Engineer: The target is a FlgD Ig-like domain-containing protein from a Calditrichota bacterium, and the binder is a nanobody.

Target sequence: MFRREKTHKLLQETQSLEMPGEFNLAQNSPNPFSGQTAICFSVPQPGNIKIMVYNHREELQCTLHDGYLEPGSYRLIWNGSGSESRPLKPGSYHYCLQAEGFFVTRKLTITQVSK

Starting nanobody: EVQLLESGGGLVQAGDSLRLSCAASGRTDSIYLMGWFRQAPGKEREFVAAINRRFGYTYYADSVKGRFTISRDNAKNTVYLQMNSLKPEDTAIYYCAASLEKAFGNLSDEELYNYWGQGTQVTVSS

Predicted structure:
Amino acid sequence: MFRREKTHKLLQETQSLEMPGEFNLAQNSPNPFSGQTAICFSVPQPGNIKIMVYNHREELQCTLHDGYLEPGSYRLIWNGSGSESRPLKPGSYHYCLQAEGFFVTRKLTITQVSK
Amino acid sequence: EVQLLESGGGLVQAGDSLRLSCAASGRTDSIYLMGWFRQAPGKEREFVAAINRRFGYTYYADSVKGRFTISRDNAKNTVYLQMNSLKPEDTAIYYCAASLEKAFGNLSDEELYNYWGQGTQVTVSS
């Protein structure tokens, strides 16, 4: 039986009782990366949230999250695969957080696996 | 340096449509975000609509949602505001605004926008 590797998973970091007061999108870590990276973001009020990745030509490569989230801090673990679980080529990409009336992007870099 | 020039304002009757244009010049390759704000007499300037020129995301104030459409023509470095079903409360000076930064924040926040046009008057009679 063959299984597809999961491309990403979303974790809510709710160990603290303190809720975030504003939207935030952190720089992914590690960056550059070749295996896994973490994208951390915060949601101050409930609503629909999208986390998307675009290439340098601003073409959508994948959607890592698209759905309703409660307020909180979140960590999204991503293995660098795009739509249909195909690895993205090494290079520069943009990832973004989109919410109602809020939009922010940051750059990330995928490097080739050397070993 | 970016310069913004609004055009297309005028006097119309309630229910009419009007299309505003904002032509950008200068360092237009660096423009990340463009938007429209308006200021009615005696009121604070308020957000109307914004478009992320690179990724196409649009956002609207609740008071205009469904009636106004923001769009872009990147070849002409121009954004448009199509205003349908105009109401007397839409009467205002409309300002085009732009940001050169990969800004983080609420698109309705005036501090996000680094450059502003001189404004164009829209008057909607009842």

Where do they meet?

Analyst: Every structure and binding outcome here is a computational prediction, not a measurement. Numbering runs sequentially along each chain, without an antibody scheme.

The site centres on target residues Q98 to T105, two strands joined by a turn at E100 and G101. In the binder's CDR2, R54 forms a salt bridge with target E58, and F55 rests against target Y54, E58 and F103. Binder Y57 and Y59 lie by the turn, and framework K65 pairs with target E100. In CDR3, L107 makes a backbone hydrogen bond with target G101. This nanobody is our working design until a mutant improves on it.

Engineer: In which direction does Y to P at binder position 57 push binding?

Analyst: Downward, in the prediction. Y57 lies against target Q98 and hydrogen-bonds to the backbone of target A99 and G101. The mutant has no reliable placement. Proline cannot donate hydrogen bonds, and this pose may depend on them.

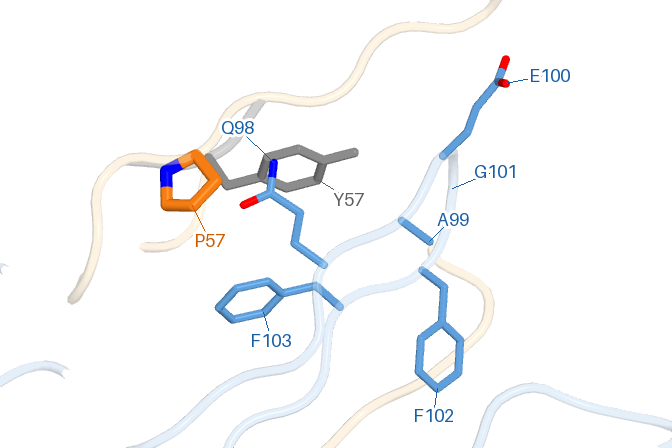
Y to P at position 57, with the old side chain gray, the new one orange and target residues Q98 to F103 blue. In every panel, a dashed line is a polar contact in that particular model; a bond that most other predictions lack is treated as absent in the text.

Engineer: Does F to Y at position 55 raise, lower or preserve binding?

Analyst: It preserves predicted binding. Tyrosine keeps the ring's contacts with target Y54, E58 and F103 and also reaches T105. Elsewhere, binder D62 comes close to the like-charged target E100, possibly offsetting any gain. The working design stays as it is.

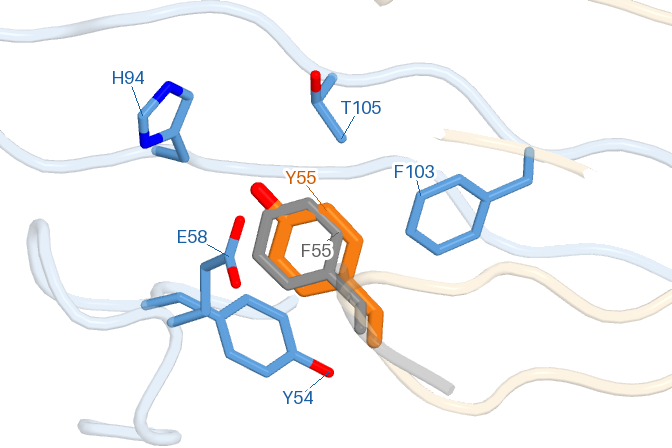
F to Y at position 55, beside target Y54, E58, H94, F103 and T105.

Engineer: What would you expect from Y to M at position 57 with Y to Q at position 59?

Analyst: Probably weaker binding. Y57 supplies hydrogen bonds around the target's turn, while Y59 covers target E100 and G101. With both rings replaced by flexible chains, no convincing complex emerges, though neither substitution can be blamed alone.

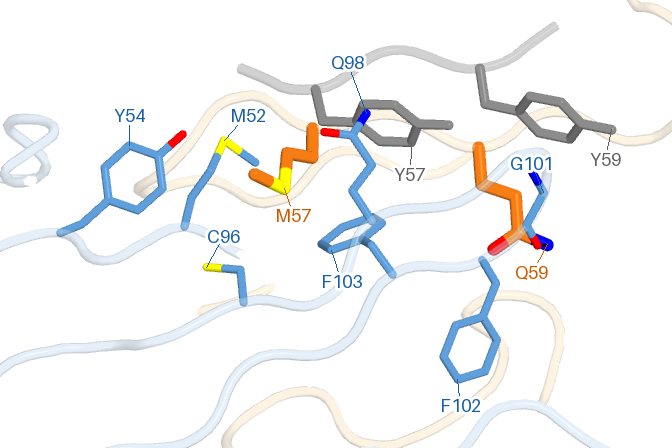
Y to M at position 57 and Y to Q at position 59, near target Y54, Q98, G101 and F103.

Engineer: Which way does binding move with G to S at position 105 and L to P at position 107?

Analyst: Downward, as modelled, with no dependable pose. G105 only grazes target G101 to F103, whereas L107 contacts target F103 and bonds to the G101 backbone. Proline lacks an amide hydrogen and could break that bond, but the serine may also contribute.

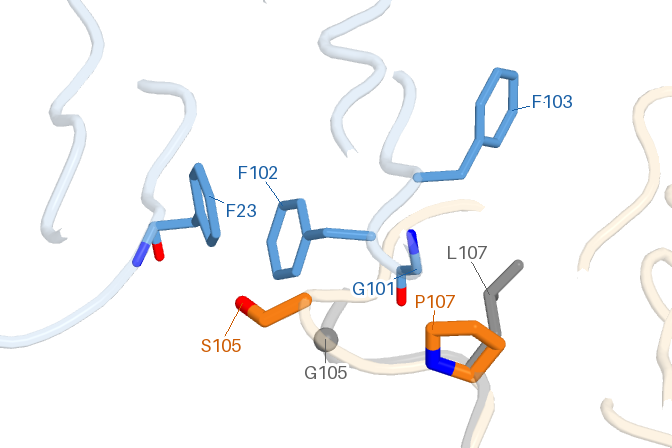
G to S at position 105 and L to P at position 107, laid onto the working design's pose beside target F23 and G101 to F103.

Engineer: Does Y to P at position 57, paired with F to Y at position 104, raise, lower or preserve binding?

Analyst: It lowers predicted binding, and the mutant's placement is uncertain. Binder F104 only brushes target V104, and adding a hydroxyl apparently does not make up for losing the Y57 hydrogen bonds.

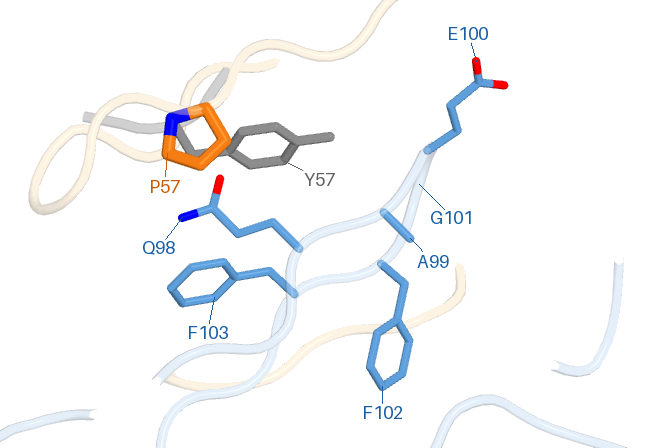
Y to P at position 57, beside target Q98 to F103.

Engineer: What would you expect from F to Y at positions 55 and 104, G to R at position 105 and L to A at position 107?

Analyst: Probably stronger binding, and this becomes the working design. The pose shifts. Binder Y104 now lies along target G101, F102 and F103, pairing backbones with F103. Where glycine offered little, R105 forms a salt bridge with target E22, bonds to the target's F23 backbone and leans on its F102. Binder A107 keeps the bond to target G101 but gives up contact with F103, and Y55 keeps the same neighbours.

Binder Y57 also trades its bonds to the target's A99 and G101 backbone for one to target Y54, and touches target K50. The new CDR3 contacts plausibly explain the gain, but no single substitution can take the credit.

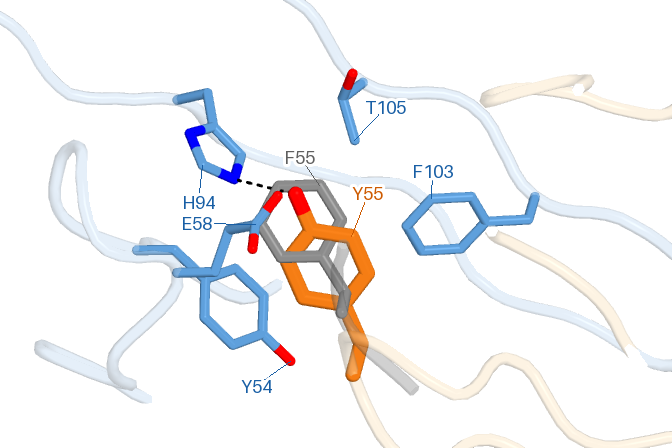
F to Y at position 55, among target Y54, E58, H94, F103 and T105.

Engineer: Take Y to W at position 32, N to V at 52, Y to F at 59 and N to Q at 106. In which direction does binding go?

Analyst: Sharply downward in the prediction, with no credible pose. Binder Y32 and N52 scarcely reach the target. Y59, however, hydrogen-bonds to target Q98 and the F102 backbone, and N106 pairs backbones with target G101. Losing the Y59 hydroxyl is one possible cause among the four substitutions.

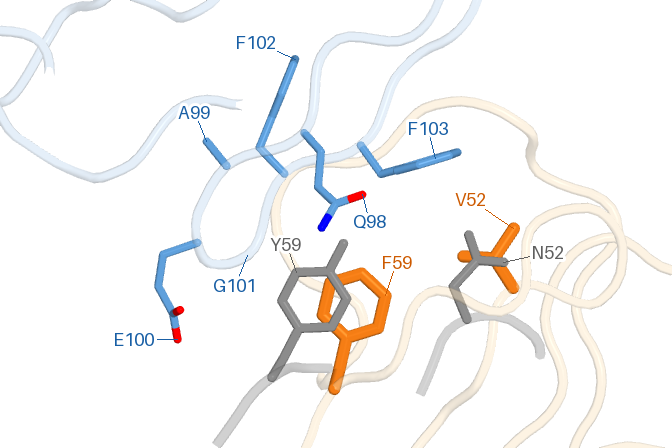
Y to F at position 59 and N to V at position 52, near target Q98 to F103.

Engineer: Does N to Y at position 106 alone raise, lower or preserve binding?

Analyst: It greatly lowers predicted binding, leaving no reliable complex. N106 bonds to target G101 through its backbone, which tyrosine could in principle do too, so the contacts do not explain the loss. Perhaps asparagine supports a loop shape that a bulky ring disturbs.

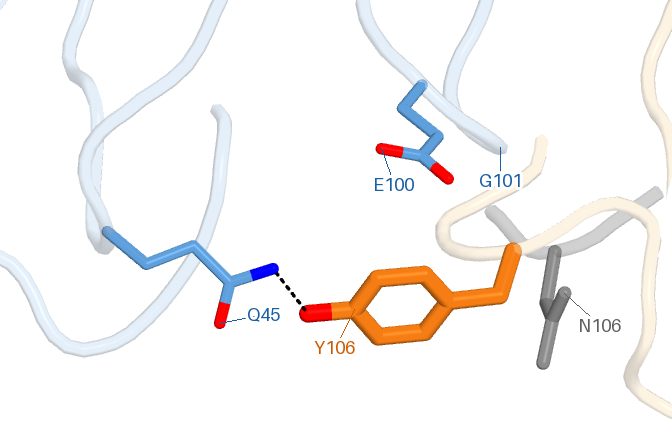
N to Y at position 106, near target Q45, E100 and G101.

Engineer: What, if anything, should Y to P at position 57 with E to S at position 111 do?

Analyst: Probably strengthen binding, and both substitutions enter the working design. Y57 contacts target K50, C96, Q98 and F103 and bonds to target Y54. Proline keeps only Q98 and F103, and binder Y59 loses touch with target E100. Neither residue at position 111 has a lasting target contact.

These contacts offer no clear reason for the gain, and the two effects cannot be separated. Proline may be tolerable now because the shifted pose no longer uses the Y57 bonds to the target's backbone.

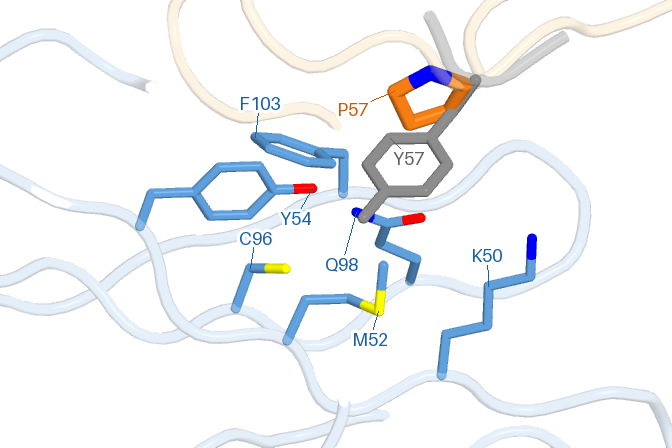
Y to P at position 57, beside target K50, Y54, C96, Q98 and F103.

Engineer: In which direction does Y to H at position 32 push binding?

Analyst: Nowhere much; predicted binding stays about level. This CDR1 tyrosine only skims target E58, and histidine makes no consistent contact, so there seems little to lose. The working design keeps Y32.

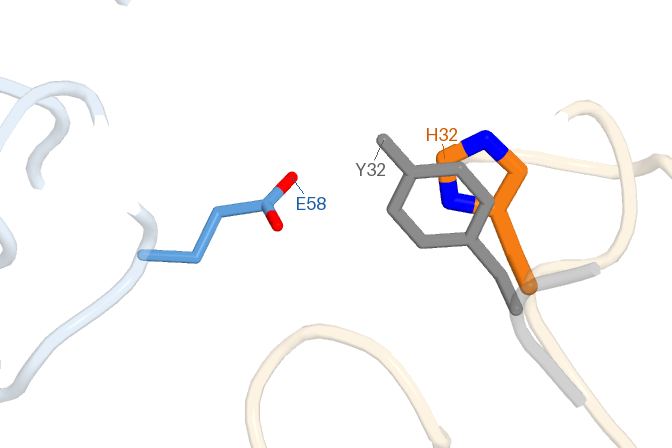
Y to H at position 32, near target E58.

Engineer: Do Y to E at position 32 and Y to R at position 55 together raise, lower or preserve binding?

Analyst: They lower modelled binding severely, and no trustworthy pose remains. Binder Y55 sits against target Y54, E58, F103 and T105, a patch that arginine may fill poorly. Glutamate at 32 could also repel target E58. Either or both may be responsible.

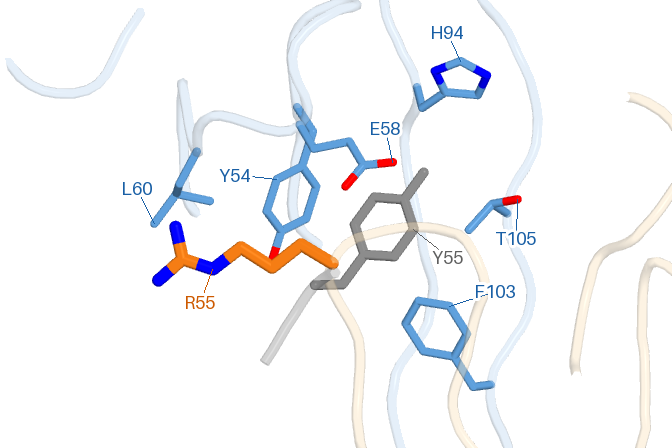
Y to R at position 55, among target Y54, E58, H94, F103 and T105.

Engineer: What would you expect from R to I at position 105 with N to G at position 106?

Analyst: Probably much weaker binding, with no clear docking. Isoleucine cannot reproduce the arginine's salt bridge to target E22 or its bond to the target's F23 backbone. Glycine could keep the backbone bond to target G101, but may loosen the loop. Their shares of the loss are unknown.

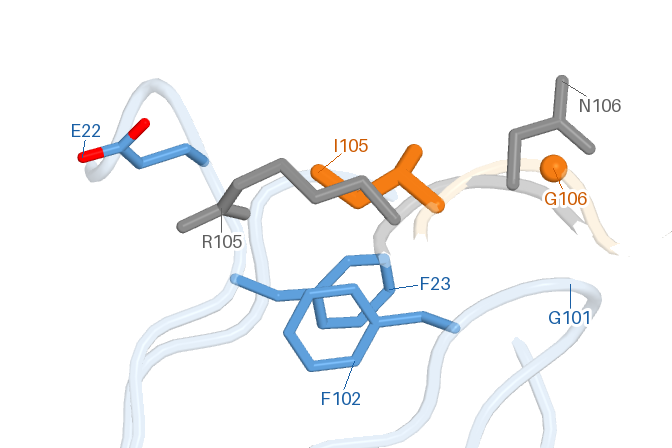
R to I at position 105 and N to G at position 106, beside target E22, F23, G101 and F102.

Engineer: Which way does binding move with Y to F at positions 55 and 104, P to I at 57 and A to L at 107?

Analyst: Steeply downward, as computed, and the mutant cannot be placed reliably. Binder Y55, P57 and Y104 all touch target F103, while A107 bonds to target G101. Removing two hydroxyls and enlarging two side chains may upset that fit, even though three substitutions restore starting residues.

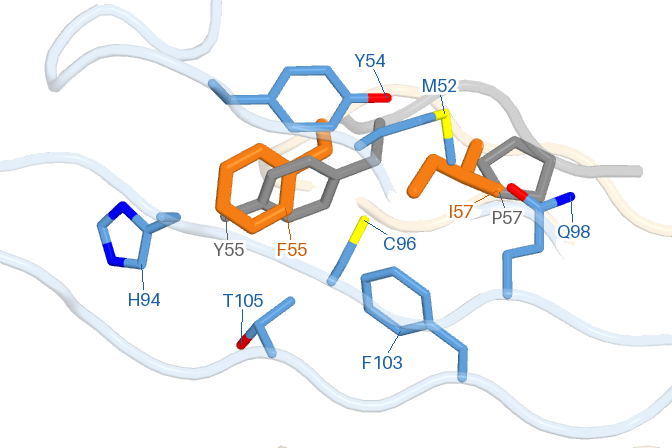
Y to F at position 55 and P to I at position 57, near target Y54, H94, Q98 and F103.

Engineer: Does A to N at position 103 raise, lower or preserve binding?

Analyst: It raises predicted binding greatly. Alanine simply rests against target V104. Asparagine keeps that contact and hydrogen-bonds to both the backbone and side chain of target T105. Its amide, able to donate and accept, seems well matched there, outweighing the lost contacts of binder Y55 with target T105 and binder P57 with target Q98. N103 joins the working design.

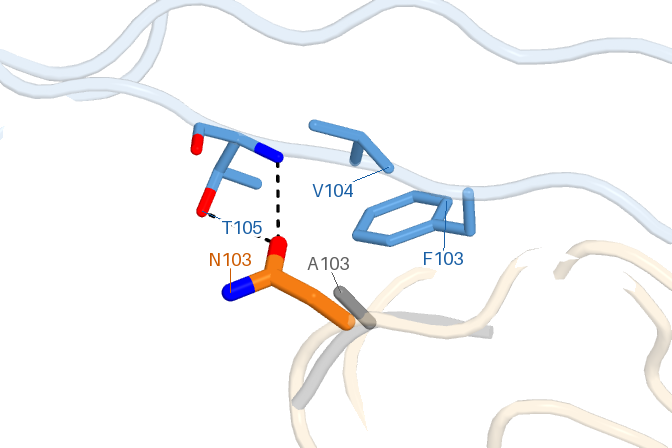
A to N at position 103, beside target F103, V104 and T105.

Engineer: What would you expect from N to F at that same position?

Analyst: Probably much weaker binding. The ring touches target V104 and T105, and binder Y55 and P57 regain their lost contacts, but the hydrogen bonds to target T105 disappear. This suggests that polar pairing matters more here than added bulk.

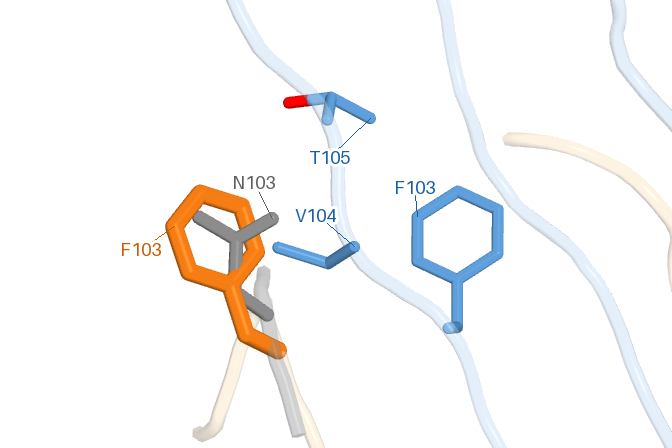
N to F at position 103, beside target F103, V104 and T105.

Engineer: In which direction does R to Y at binder position 54 push binding?

Analyst: Far downward, by prediction. Tyrosine still lies against target E58 but cannot replace arginine's salt bridge. The hydrogen bond that binder Y55 makes to E58 in the working design goes too. That carboxylate appears to need a positive partner.

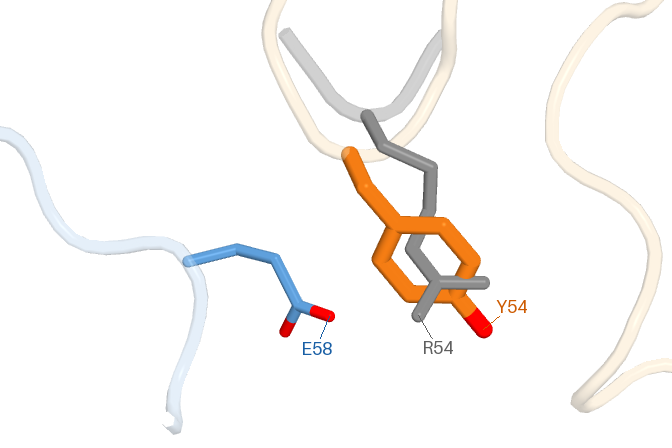
R to Y at binder position 54, beside target E58.

Engineer: Does R to Y at position 54, combined with K to R at position 102, raise, lower or preserve binding?

Analyst: It lowers predicted binding, though less than the tyrosine alone. The same bonds to target E58 are lost. However, where binder K102 only touches target T105, R102 adds a salt bridge to target E58 and a hydrogen bond to target H94, which probably compensates in part.

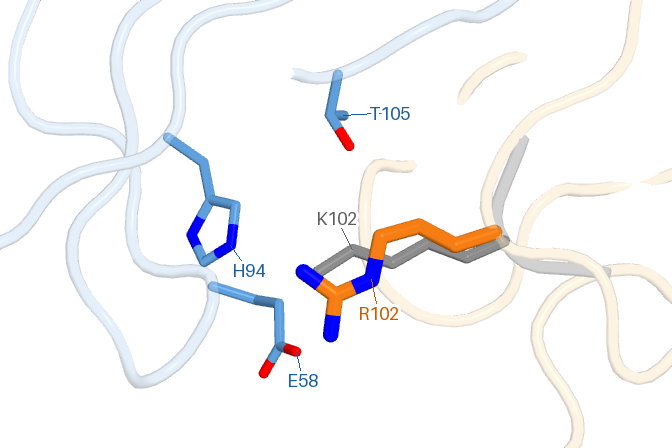
K to R at position 102, near target E58, H94 and T105.

Engineer: What would you expect from N to W at position 52, N to K at 103, Y to I at 104 and R to Y at 105?

Analyst: Probably far weaker binding, with no dependable pose. This replaces the CDR3 side chains that bond to target T105, cover target G101 to F103 and pair with target E22. It also puts a large ring where N52 just grazes target F103. The loss cannot be pinned on one substitution.

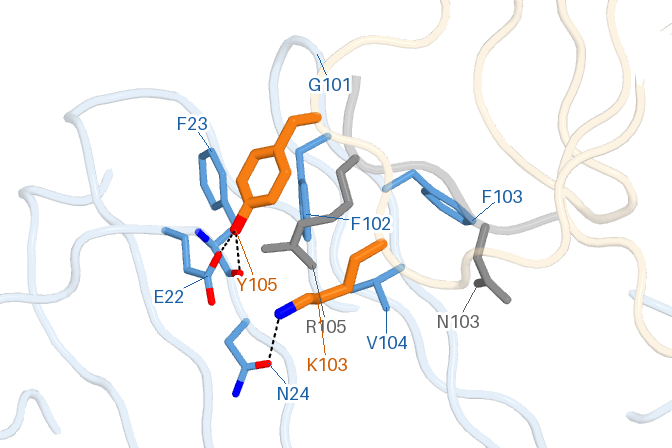
R to Y at position 105 and N to K at position 103, near target E22, F23, F102 and V104.

Engineer: Which design comes out best overall?

Analyst: The working design that gains N103. It differs from the start by Y55, P57, N103, Y104, R105, A107 and S111, and is predicted to bind far better, through a confidently modelled interface.

Final nanobody: EVQLLESGGGLVQAGDSLRLSCAASGRTDSIYLMGWFRQAPGKEREFVAAINRRYGPTYYADSVKGRFTISRDNAKNTVYLQMNSLKPEDTAIYYCAASLEKNYRNASDESLYNYWGQGTQVTVSS

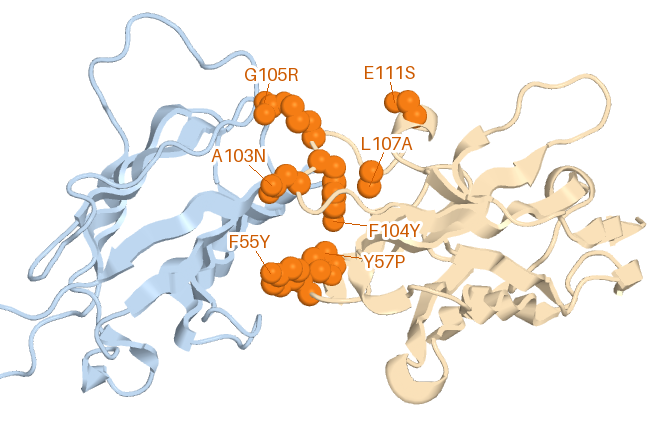
The whole final complex, with the target pale blue, the binder pale orange and side chains that differ from the start as orange spheres.

Engineer: What does this target want from a binder?

Analyst: The predictions favor a CDR3 that follows target G101 to T105 with hydrogen bonds. That means a small amide at binder position 103 for target T105, tyrosine at 104 along the strand, and N106 and a compact A107 pairing backbones with target G101. They also favor positive partners for the target's acids: binder R54 for E58, R105 for E22 and K65 for E100, although only R54 is tested alone.

Binder position 55 suits an aromatic ring against target Y54 and F103, and in the final design its tyrosine also bonds to target E58 and H94. Position 57 depends on context, with proline favored only in the shifted pose, alongside S111. The predictions argue most directly against aromatic replacements at binder positions 54, 103 and 106, and against giving up a salt bridge or well-placed hydrogen bonds for bulk alone.